Engineer: The target is a Rap1a immunity protein domain-containing protein from Pseudomonadota, and the chain used here may be only one domain of it.
Target sequence: MTKWTYARVLPPLLAAPFLCAMAPGDMSVAAFLARASSLERLGPLALATPQGNQLKGEVIAAGKRYKARIDADRKAGRRTTSCPPESGSLSPDEWLAHLRRYPVQVRKSVSVYSAFDALMKKRYPCPA
The binder is a nanobody of 118 residues.
Starting design: QVQLQESGGGLVQAGGSLRLSCAASGTIYSLSWMGWYRQAPGKEREFVATISSRGVINYADSVKGRFTISRDNAKNTVYLQMNSLKPEDTAVYYCAVLSLFSSRLSYWGQGTQVTVSS

Modelled complex:
């Protein structure tokens, strides 16, 4: 079994303004795609970088936030925005293709979380 | 799951050339690289060259200008053209697929011996 090795993600030297600190999953689609391209240019060294781990963390955090919201709505008896299976997987190709479908001019205003939620609505529509 | 099959190793005199091939089966995802690492006896495995699915190439400094990596996406095959070979290129050459987003970071071939005689 191959274990994932993560380096600790270092805070950026140029931190966001104090009141605008970003949580995982708040990265824009534009920033996500730009970092993915930079890591691709770096080559396999990207596998052990803090930036590579941060990118994976953005998707994981979006999924956790989504699941927490779905579970809370189900417990409260509210209709959920999408109807995912108990378990599932997301391929990197499907995820990146979804992000690339956003028009370039809107990518800065769409978060990774919002994009993840939209993908789940598309993949797992609830019965009418 | 990815399976890798290497070919093209052998014995060659210094200044000569060899061409390695590696065919991959299975799914190779975005933000992944396919290419070559090598390991000489008593040394750590070292990076040689990779190419991404979109054609982004990286070389180790020690092989730049002498080695050329290429990919046939239709066949899921990468090639390493090794020219101007030196005795210090003697190693087992491993084909690899390396992925940022997959749960398994790397897949490796069994290796092929390249021996450069002086």
């Amino acid at each position: 079994m191959t274990k994932w090795t993560y380096a600790r993600v270092l805070p950026p030297l140029l931190a966001a303004p104090f009141l605008c600190a970003m949580a995982p999953g708040d990265m824009s689609v534009a920033a996500f795609l730009a970092r993915a391209s930079s890591l691709e240019r770096l080559g396999p060294l990207a596998l052990a970088t803090p930036q590579g781990n941060q990118l994976k963390g953005e998707v994981i955090a979006a999924g956790k936030r989504y699941k927490a919201r779905i579970d809370a709505d189900r417990k409260a008896g509210r209709r959920t925005t999408s109807c995912p299976p108990e378990s599932g997987s997301l391929s990197p190709d499907e995820w990146l293709a979804h992000l690339r479908r956003y028009p370039v001019q809107v990518r800065k205003s769409v978060s990774v979380y919002s994009a993840f939620d939209a993908l789940m609505k598309k993949r797992y529509p609830c019965p009418a | 799951q990815v399976q890798l099959q290497e070919s093209g190793g052998g014995l060659v005199q210094a200044g000569g050339s060899l061409r390695l091939s590696c065919a991959a089966s299975g799914t190779i995802y975005s933000l992944s690289w396919m290419g070559w690492y090598r390991q000489a006896p008593g040394k750590e495995r070292e990076f040689v060259a990779t190419i991404s699915s979109r054609g982004v190439i990286n070389y180790a400094d020690s092989v730049k200008g002498r080695f050329t990596i290429s990919r046939d996406n239709a066949k899921n095959t990468v090639y390493l053209q090794m020219n101007s070979l030196k005795p210090e290129d003697t190693a087992v050459y491993y084909c690899a697929v390396l992925s940022l987003f997959s749960s398994r970071l790397s897949y490796w071939g069994q290796g092929t011996q390249v021996t450069v005689s002086s």
What does the site look like, and how does this design sit on it?

Analyst: The site is mostly helical. It has a greasy stretch (L39, L42, P44, A46, L47, L55), an acidic residue, E40, in its midst, and an edge formed by S91, P92 and D93. Residues are numbered sequentially along each chain as shown, not by an antibody scheme. Structures and outcomes alike are computed, not measured: each substitution's effect is inferred from how a structure prediction model rates the interface, so real binding is unknown.

In the starting model, CDR1 of the nanobody covers the edge and the acidic residue. Y29 rests on S91 and P92, S30 hydrogen-bonds to D93, L31 lies against A36, E40 and L96, and W33 spans E40, G43, P44, A46 and L47. From CDR2, S52 hydrogen-bonds to E40 and R54 forms a salt bridge with it, though R54 also lies near the target's R100, a like charge. CDR3 supplies L98, L100 and F101 to the greasy surface.

Engineer: Round 1 is S53T, in CDR2. What does one extra methyl group do there?

Analyst: Computed binding goes up by a large margin, so S53T joins the template. The contacts don't account for the size of that gain. S53 has no steady partner on the target, and T53 only grazes E40. Threonine keeps the hydroxyl and adds a little bulk, which may suit the loop, but that is a guess.

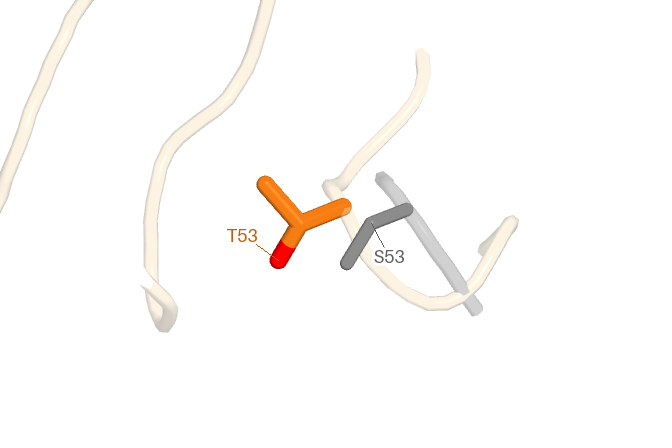
Close-up of S53T, with the old side chain in gray and the new one in orange; no target residue is close enough to be drawn. In every panel, a dashed line is a polar contact in that particular model; only those that persist from model to model count as bonds in the text.

Engineer: Round 2 pairs S52R in CDR2 with L105Y at the end of CDR3. S52 touches E40, and L105 lies at the fringe of L47 and K56. How does the pair fare?

Analyst: The modelled interaction gets much weaker, and the template stays as it is. S52 was hydrogen-bonded to the target's E40; with both substitutions in place, the model no longer settles on a placement it can trust. An arginine could in principle attract acidic E40, so its bulk in a serine-sized space may be the trouble. L105Y changes at the same time, so the blame can't be assigned.

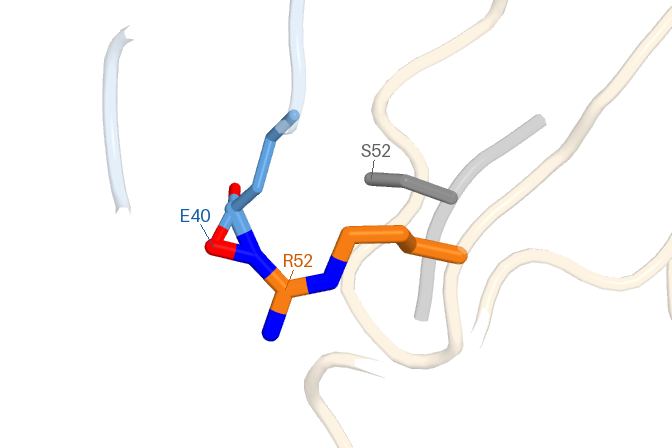
Close-up of S52R, with the target's E40 drawn.

Engineer: Round 3 is L98I + L100I, two leucines of CDR3 swapped for their branched isomer. What happens?

Analyst: A large predicted loss. In the template, L98 rests on P44 and L47 of the target, and L100 on L47 and G52. The double variant has no reliable placement. Isoleucine is just as greasy as leucine, so the likely issue is shape rather than polarity, though the pair doesn't show which position matters more.

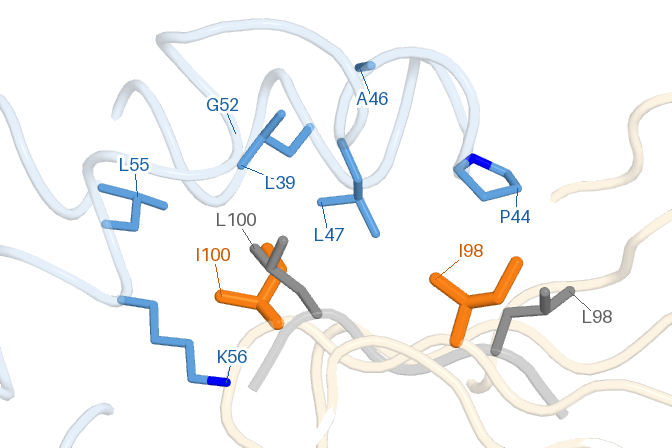
Close-up of L98I and L100I, with the target's L39, P44, A46, L47, G52, L55 and K56 drawn.

Engineer: Round 4 returns to CDR2 with R54H + V56I. R54 holds the salt bridge to E40, and V56 lies beside E40 and R41. What does the model say?

Analyst: Predicted binding is stronger, a plain gain, and both substitutions enter the template. H54 gives up the salt bridge but hydrogen-bonds to E40 through its side chain and its backbone. I56 keeps the contacts of V56, and F101 of the binder newly reaches the target's F32. One plausible reason is that histidine, with less positive charge than arginine, eases the repulsion from the target's R100. The two changes come together, so their shares are unknown.

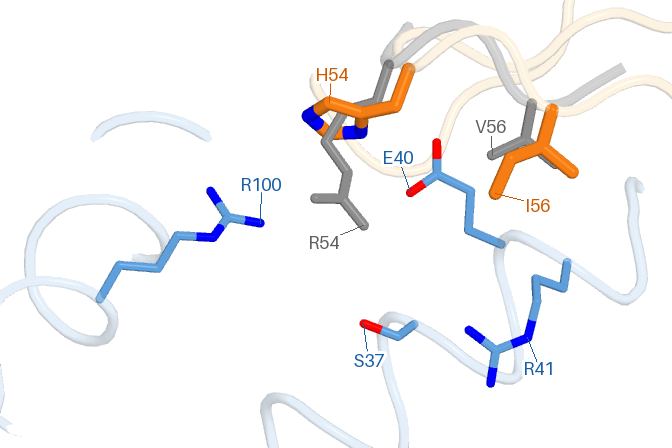
Close-up of R54H and V56I, with the target's S37, E40, R41 and R100 drawn.

Engineer: Round 5 is W33Y in CDR1, one aromatic side chain for another. Does the smaller ring serve?

Analyst: No, the modelled interface deteriorates badly and the template is unchanged. W33 covers E40, G43, P44, A46 and L47, and its side chain hydrogen-bonds to the backbone of E40. With Y33 the model finds no dependable placement. Tyrosine is aromatic too, so the tryptophan's greater size is probably what this broad contact needs.

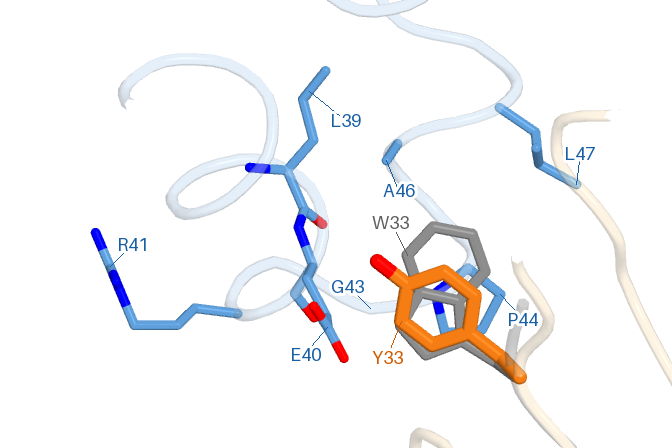
Close-up of W33Y, laid onto the earlier design's pose, with the target's L39, E40, R41, G43, P44, A46 and L47 drawn.

Engineer: Round 6 combines T53L in CDR2 with L105Y in CDR3. T53 is the residue from round 1, and L105Y now has a different partner. What is the result?

Analyst: Computed binding goes down sharply. Here the model does give a pose, but a shifted one. L53 has no steady contact, Y105 moves onto S91 and P92 of the target, and H54 loses its backbone hydrogen bond to E40. The bulky tyrosine may be what displaces the binder, yet T53L could contribute as well. The template keeps T53 and L105.

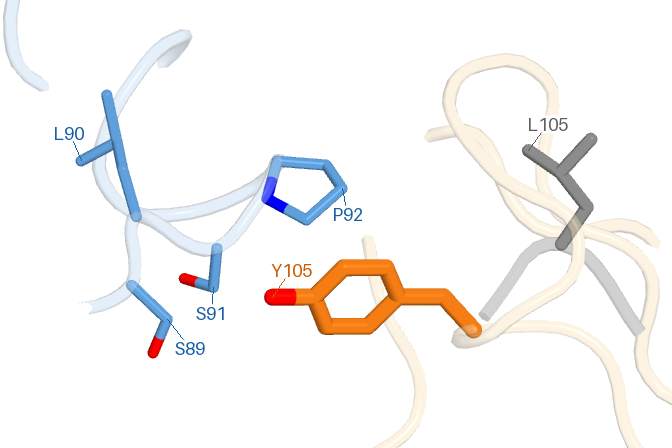
Close-up of L105Y, the old binder laid onto the new pose, with the target's S89, L90, S91 and P92 drawn.

Engineer: Round 7 is T50V + L98M. T50, in CDR2, sits against P44, and L98 against P44 and L47. How do these two do?

Analyst: Predicted binding is far weaker, even though both new side chains keep the old contacts. The differences lie around them: W33 loses A46, F47 loses P44 and F101 loses F32. L100 gains a backbone hydrogen bond to K56, and L105 now rests on L47, but neither rescues the result. Small losses across the greasy surface may add up, and the pair doesn't reveal which substitution starts them.

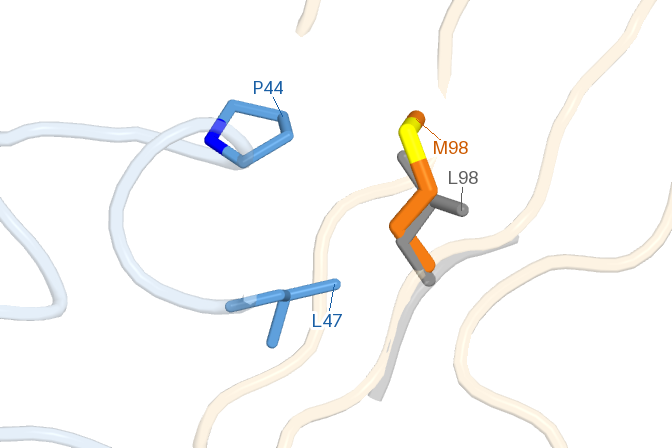
Close-up of L98M, with the target's P44 and L47 drawn.

Engineer: Round 8 changes CDR3 twice, F101L + L105A. F101 touches F32, L55, K56 and P92, while L105 brushes L47 and K56. Which way does it go?

Analyst: The modelled interface improves, a plain gain, and the template takes both. On paper L101 makes fewer contacts, keeping K56 and P92 but not F32 or L55, and A105 only skims L47. Nearby, L100 gains L39 and gives up K56, while the backbone of S102 hydrogen-bonds to K56. Perhaps the smaller side chains let the loop settle better, but the contacts don't prove it, and the two effects can't be separated.

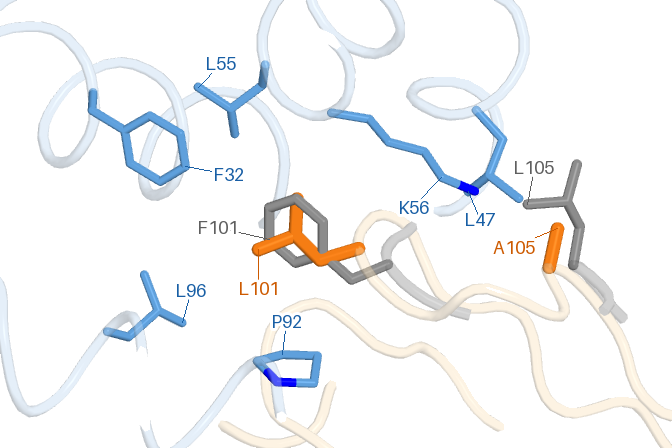
Close-up of F101L and L105A, with the target's F32, L47, L55, K56, P92 and L96 drawn.

Engineer: Round 9 is Y29R + L100I. Y29 in CDR1 lies on S91, P92 and D93, and L100 now rests on L39 and G52. What does the pair do?

Analyst: It brings a large predicted loss, with no trustworthy placement left. Arginine could attract the target's D93, but it lacks tyrosine's aromatic ring, which may be what this edge calls for. L100I is present too, so this round alone can't say which change does the harm.

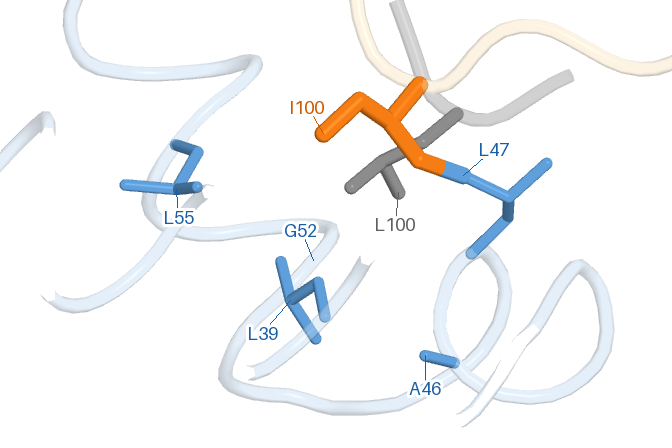
Close-up of L100I, with the target's L39, A46, L47, G52 and L55 drawn.

Engineer: Round 10 tests position 29 alone, with Y29D. What does an acid do beside S91, P92 and D93?

Analyst: The modelled interaction gets much weaker, and this time a single substitution is responsible. D29 keeps only P92 and sits near D93, where two negative charges should repel each other. W33 also loses its contact with A46. The template retains Y29.

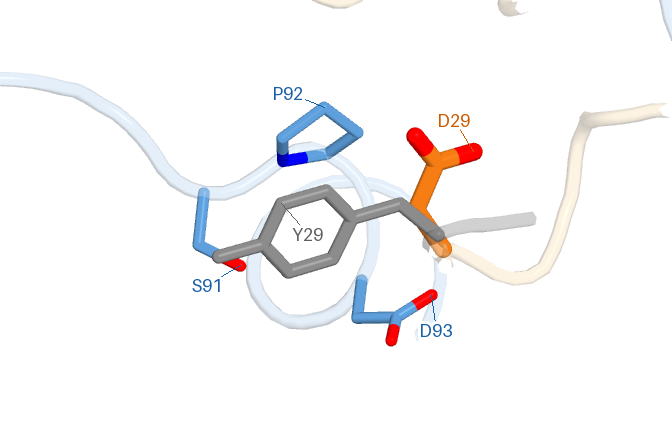
Close-up of Y29D, with the target's S91, P92 and D93 drawn.

Engineer: Round 11 is L31I + I56N. L31 of CDR1 touches A36, E40 and L96, and I56 of CDR2 touches E40 and R41. What follows?

Analyst: Computed binding goes down by a wide margin, and the model can't place the variant with confidence. I56N puts a polar group where a greasy one lay, while L31I alters only shape. Either could upset the fit, and nothing here separates them.

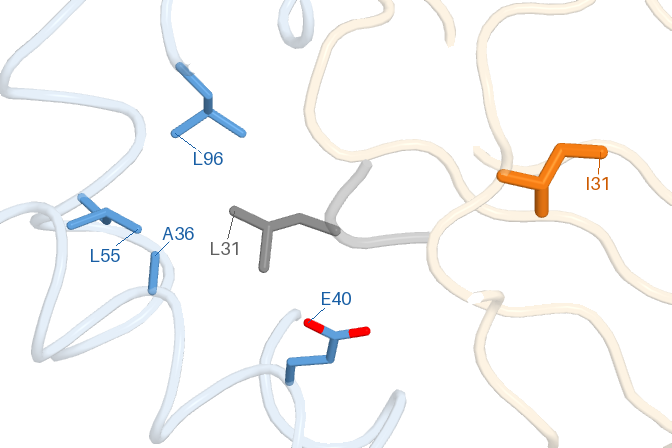
Close-up of L31I, laid onto the earlier design's pose, with the target's A36, E40, L55 and L96 drawn.

Engineer: Round 12 is L101G, at the CDR3 position that changed in round 8. Is a side chain needed there?

Analyst: It appears so, since the modelled interface deteriorates severely. L101 rests on K56 and P92 of the target. Glycine has no side chain to offer them and also makes a loop more flexible, and the placement becomes unreliable. The template stays put.

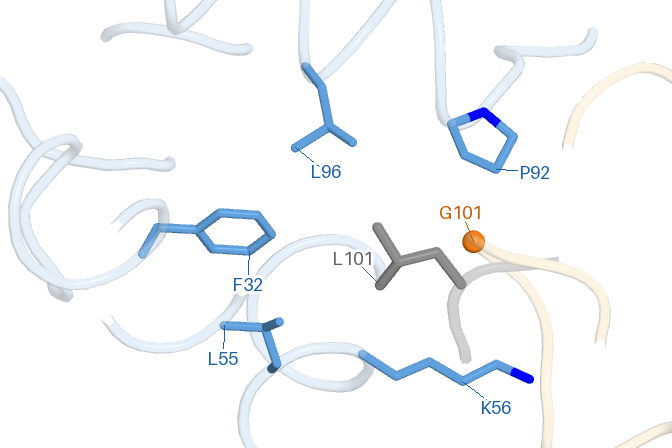
Close-up of L101G, laid onto the earlier design's pose, with the target's F32, L55, K56, P92 and L96 drawn.

Engineer: Round 13 is L98W, a much larger greasy side chain over P44 and L47. How does it compare?

Analyst: Predicted binding is far weaker than the template's. L98 fits against both target residues, whereas the model finds no convincing arrangement for W98. Greasy character is preserved, so the tryptophan is probably too big for the space.

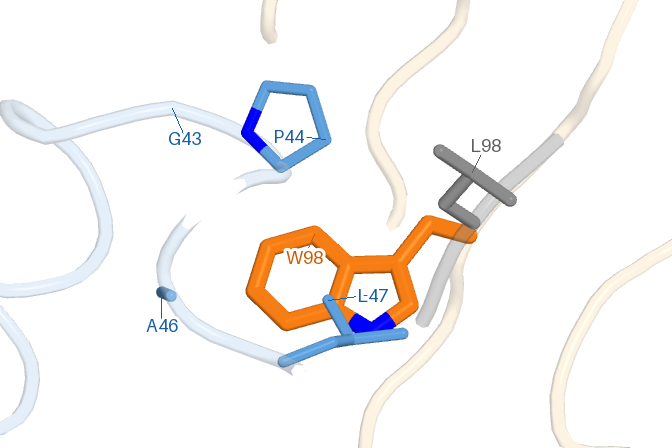
Close-up of L98W, laid onto the earlier design's pose, with the target's G43, P44, A46 and L47 drawn.

Engineer: Round 14 is S52N, which tests position 52 on its own. Can asparagine replace the serine at E40?

Analyst: Not in these predictions: the loss is large. S52 hydrogen-bonds to E40, and N52, though also polar, leaves the model without a firm pose. Its extra size is the likeliest problem, which would fit the outcome of S52R + L105Y as well.

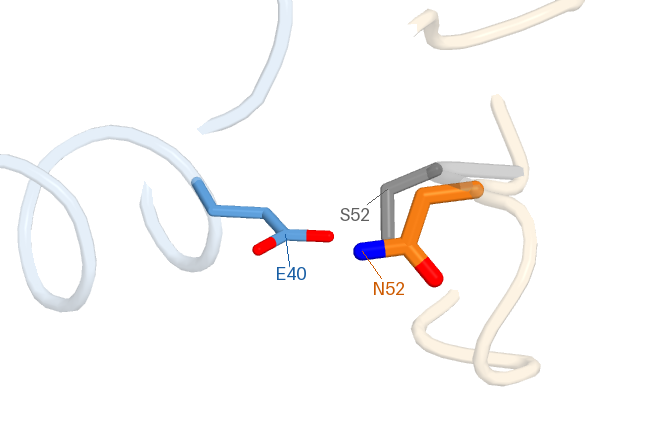
Close-up of S52N, laid onto the earlier design's pose, with the target's E40 drawn.

Engineer: Round 15 is L31E, again at the CDR1 position beside A36, E40 and L96. What does the charge do?

Analyst: The modelled interaction becomes much weaker. Glutamate swaps a greasy contact for a negative charge close to the target's own E40, so repulsion is a reasonable explanation. No reliable pose remains, and L31 is kept.

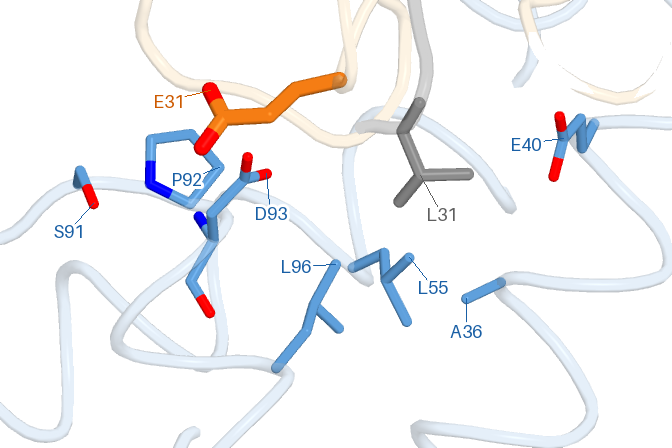
Close-up of L31E, laid onto the earlier design's pose, with the target's A36, E40, L55, S91, P92, D93 and L96 drawn.

Engineer: Round 16 is Y29M, greasy and uncharged but not aromatic. Does it hold the edge at S91, P92 and D93?

Analyst: It doesn't, and computed binding goes down heavily. The contacts made by Y29 have no dependable counterpart with M29. As methionine brings no charge, the missing aromatic ring is the simplest explanation, and it suits the other variants tried at this position.

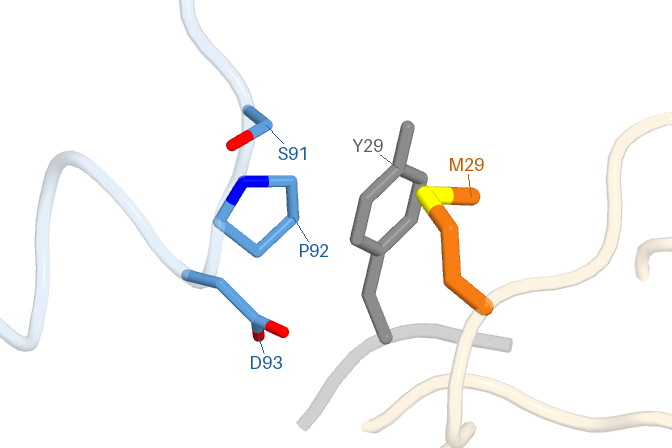
Close-up of Y29M, laid onto the earlier design's pose, with the target's S91, P92 and D93 drawn.

Engineer: Which design is the best overall, then?

Analyst: It is the template from round 8, which carries S53T, R54H, V56I, F101L and L105A. Its predicted gain over the starting design is large, and the model is confident in its interface.
Final design: QVQLQESGGGLVQAGGSLRLSCAASGTIYSLSWMGWYRQAPGKEREFVATISTHGIINYADSVKGRFTISRDNAKNTVYLQMNSLKPEDTAVYYCAVLSLLSSRASYWGQGTQVTVSS

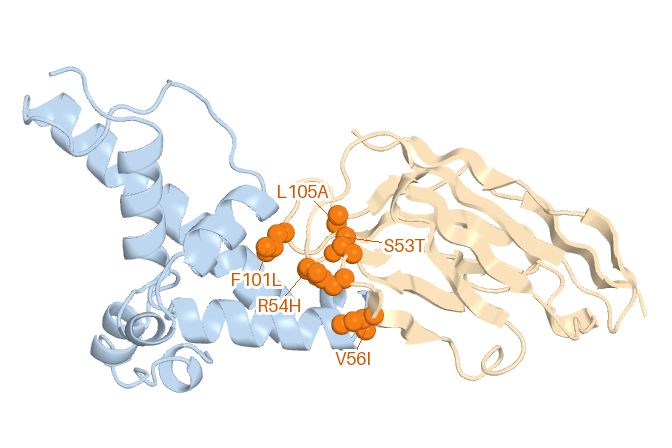
The whole final complex, with the target in pale blue, the binder in pale orange, and the side chains that differ from the start as orange spheres.

Engineer: What does this target want from a binder?

Analyst: The predictions favor a large aromatic anchor, W33, across E40, G43, P44, A46 and L47; even tyrosine falls short. They favor tyrosine at 29 on the S91, P92 and D93 edge, where an acid and a greasy chain each fail alone. Beside E40 they favor a small serine at 52 and a greasy, uncharged residue at 31.

In CDR3, leucine is favored at 98, where tryptophan is too much, and a real side chain is needed at 101, where glycine fails. Leucine also looks best at 100, but isoleucine was only tried there alongside other changes. The same doubt covers the gains from H54 with I56 and from L101 with A105, as well as the losses involving tyrosine at 105. Threonine at 53 helps by itself, for reasons the contacts don't show.

What to avoid, on these predictions, is negative charge near E40 or D93, extra bulk at 52 or 98, and trimming the residues that cover the greasy surface.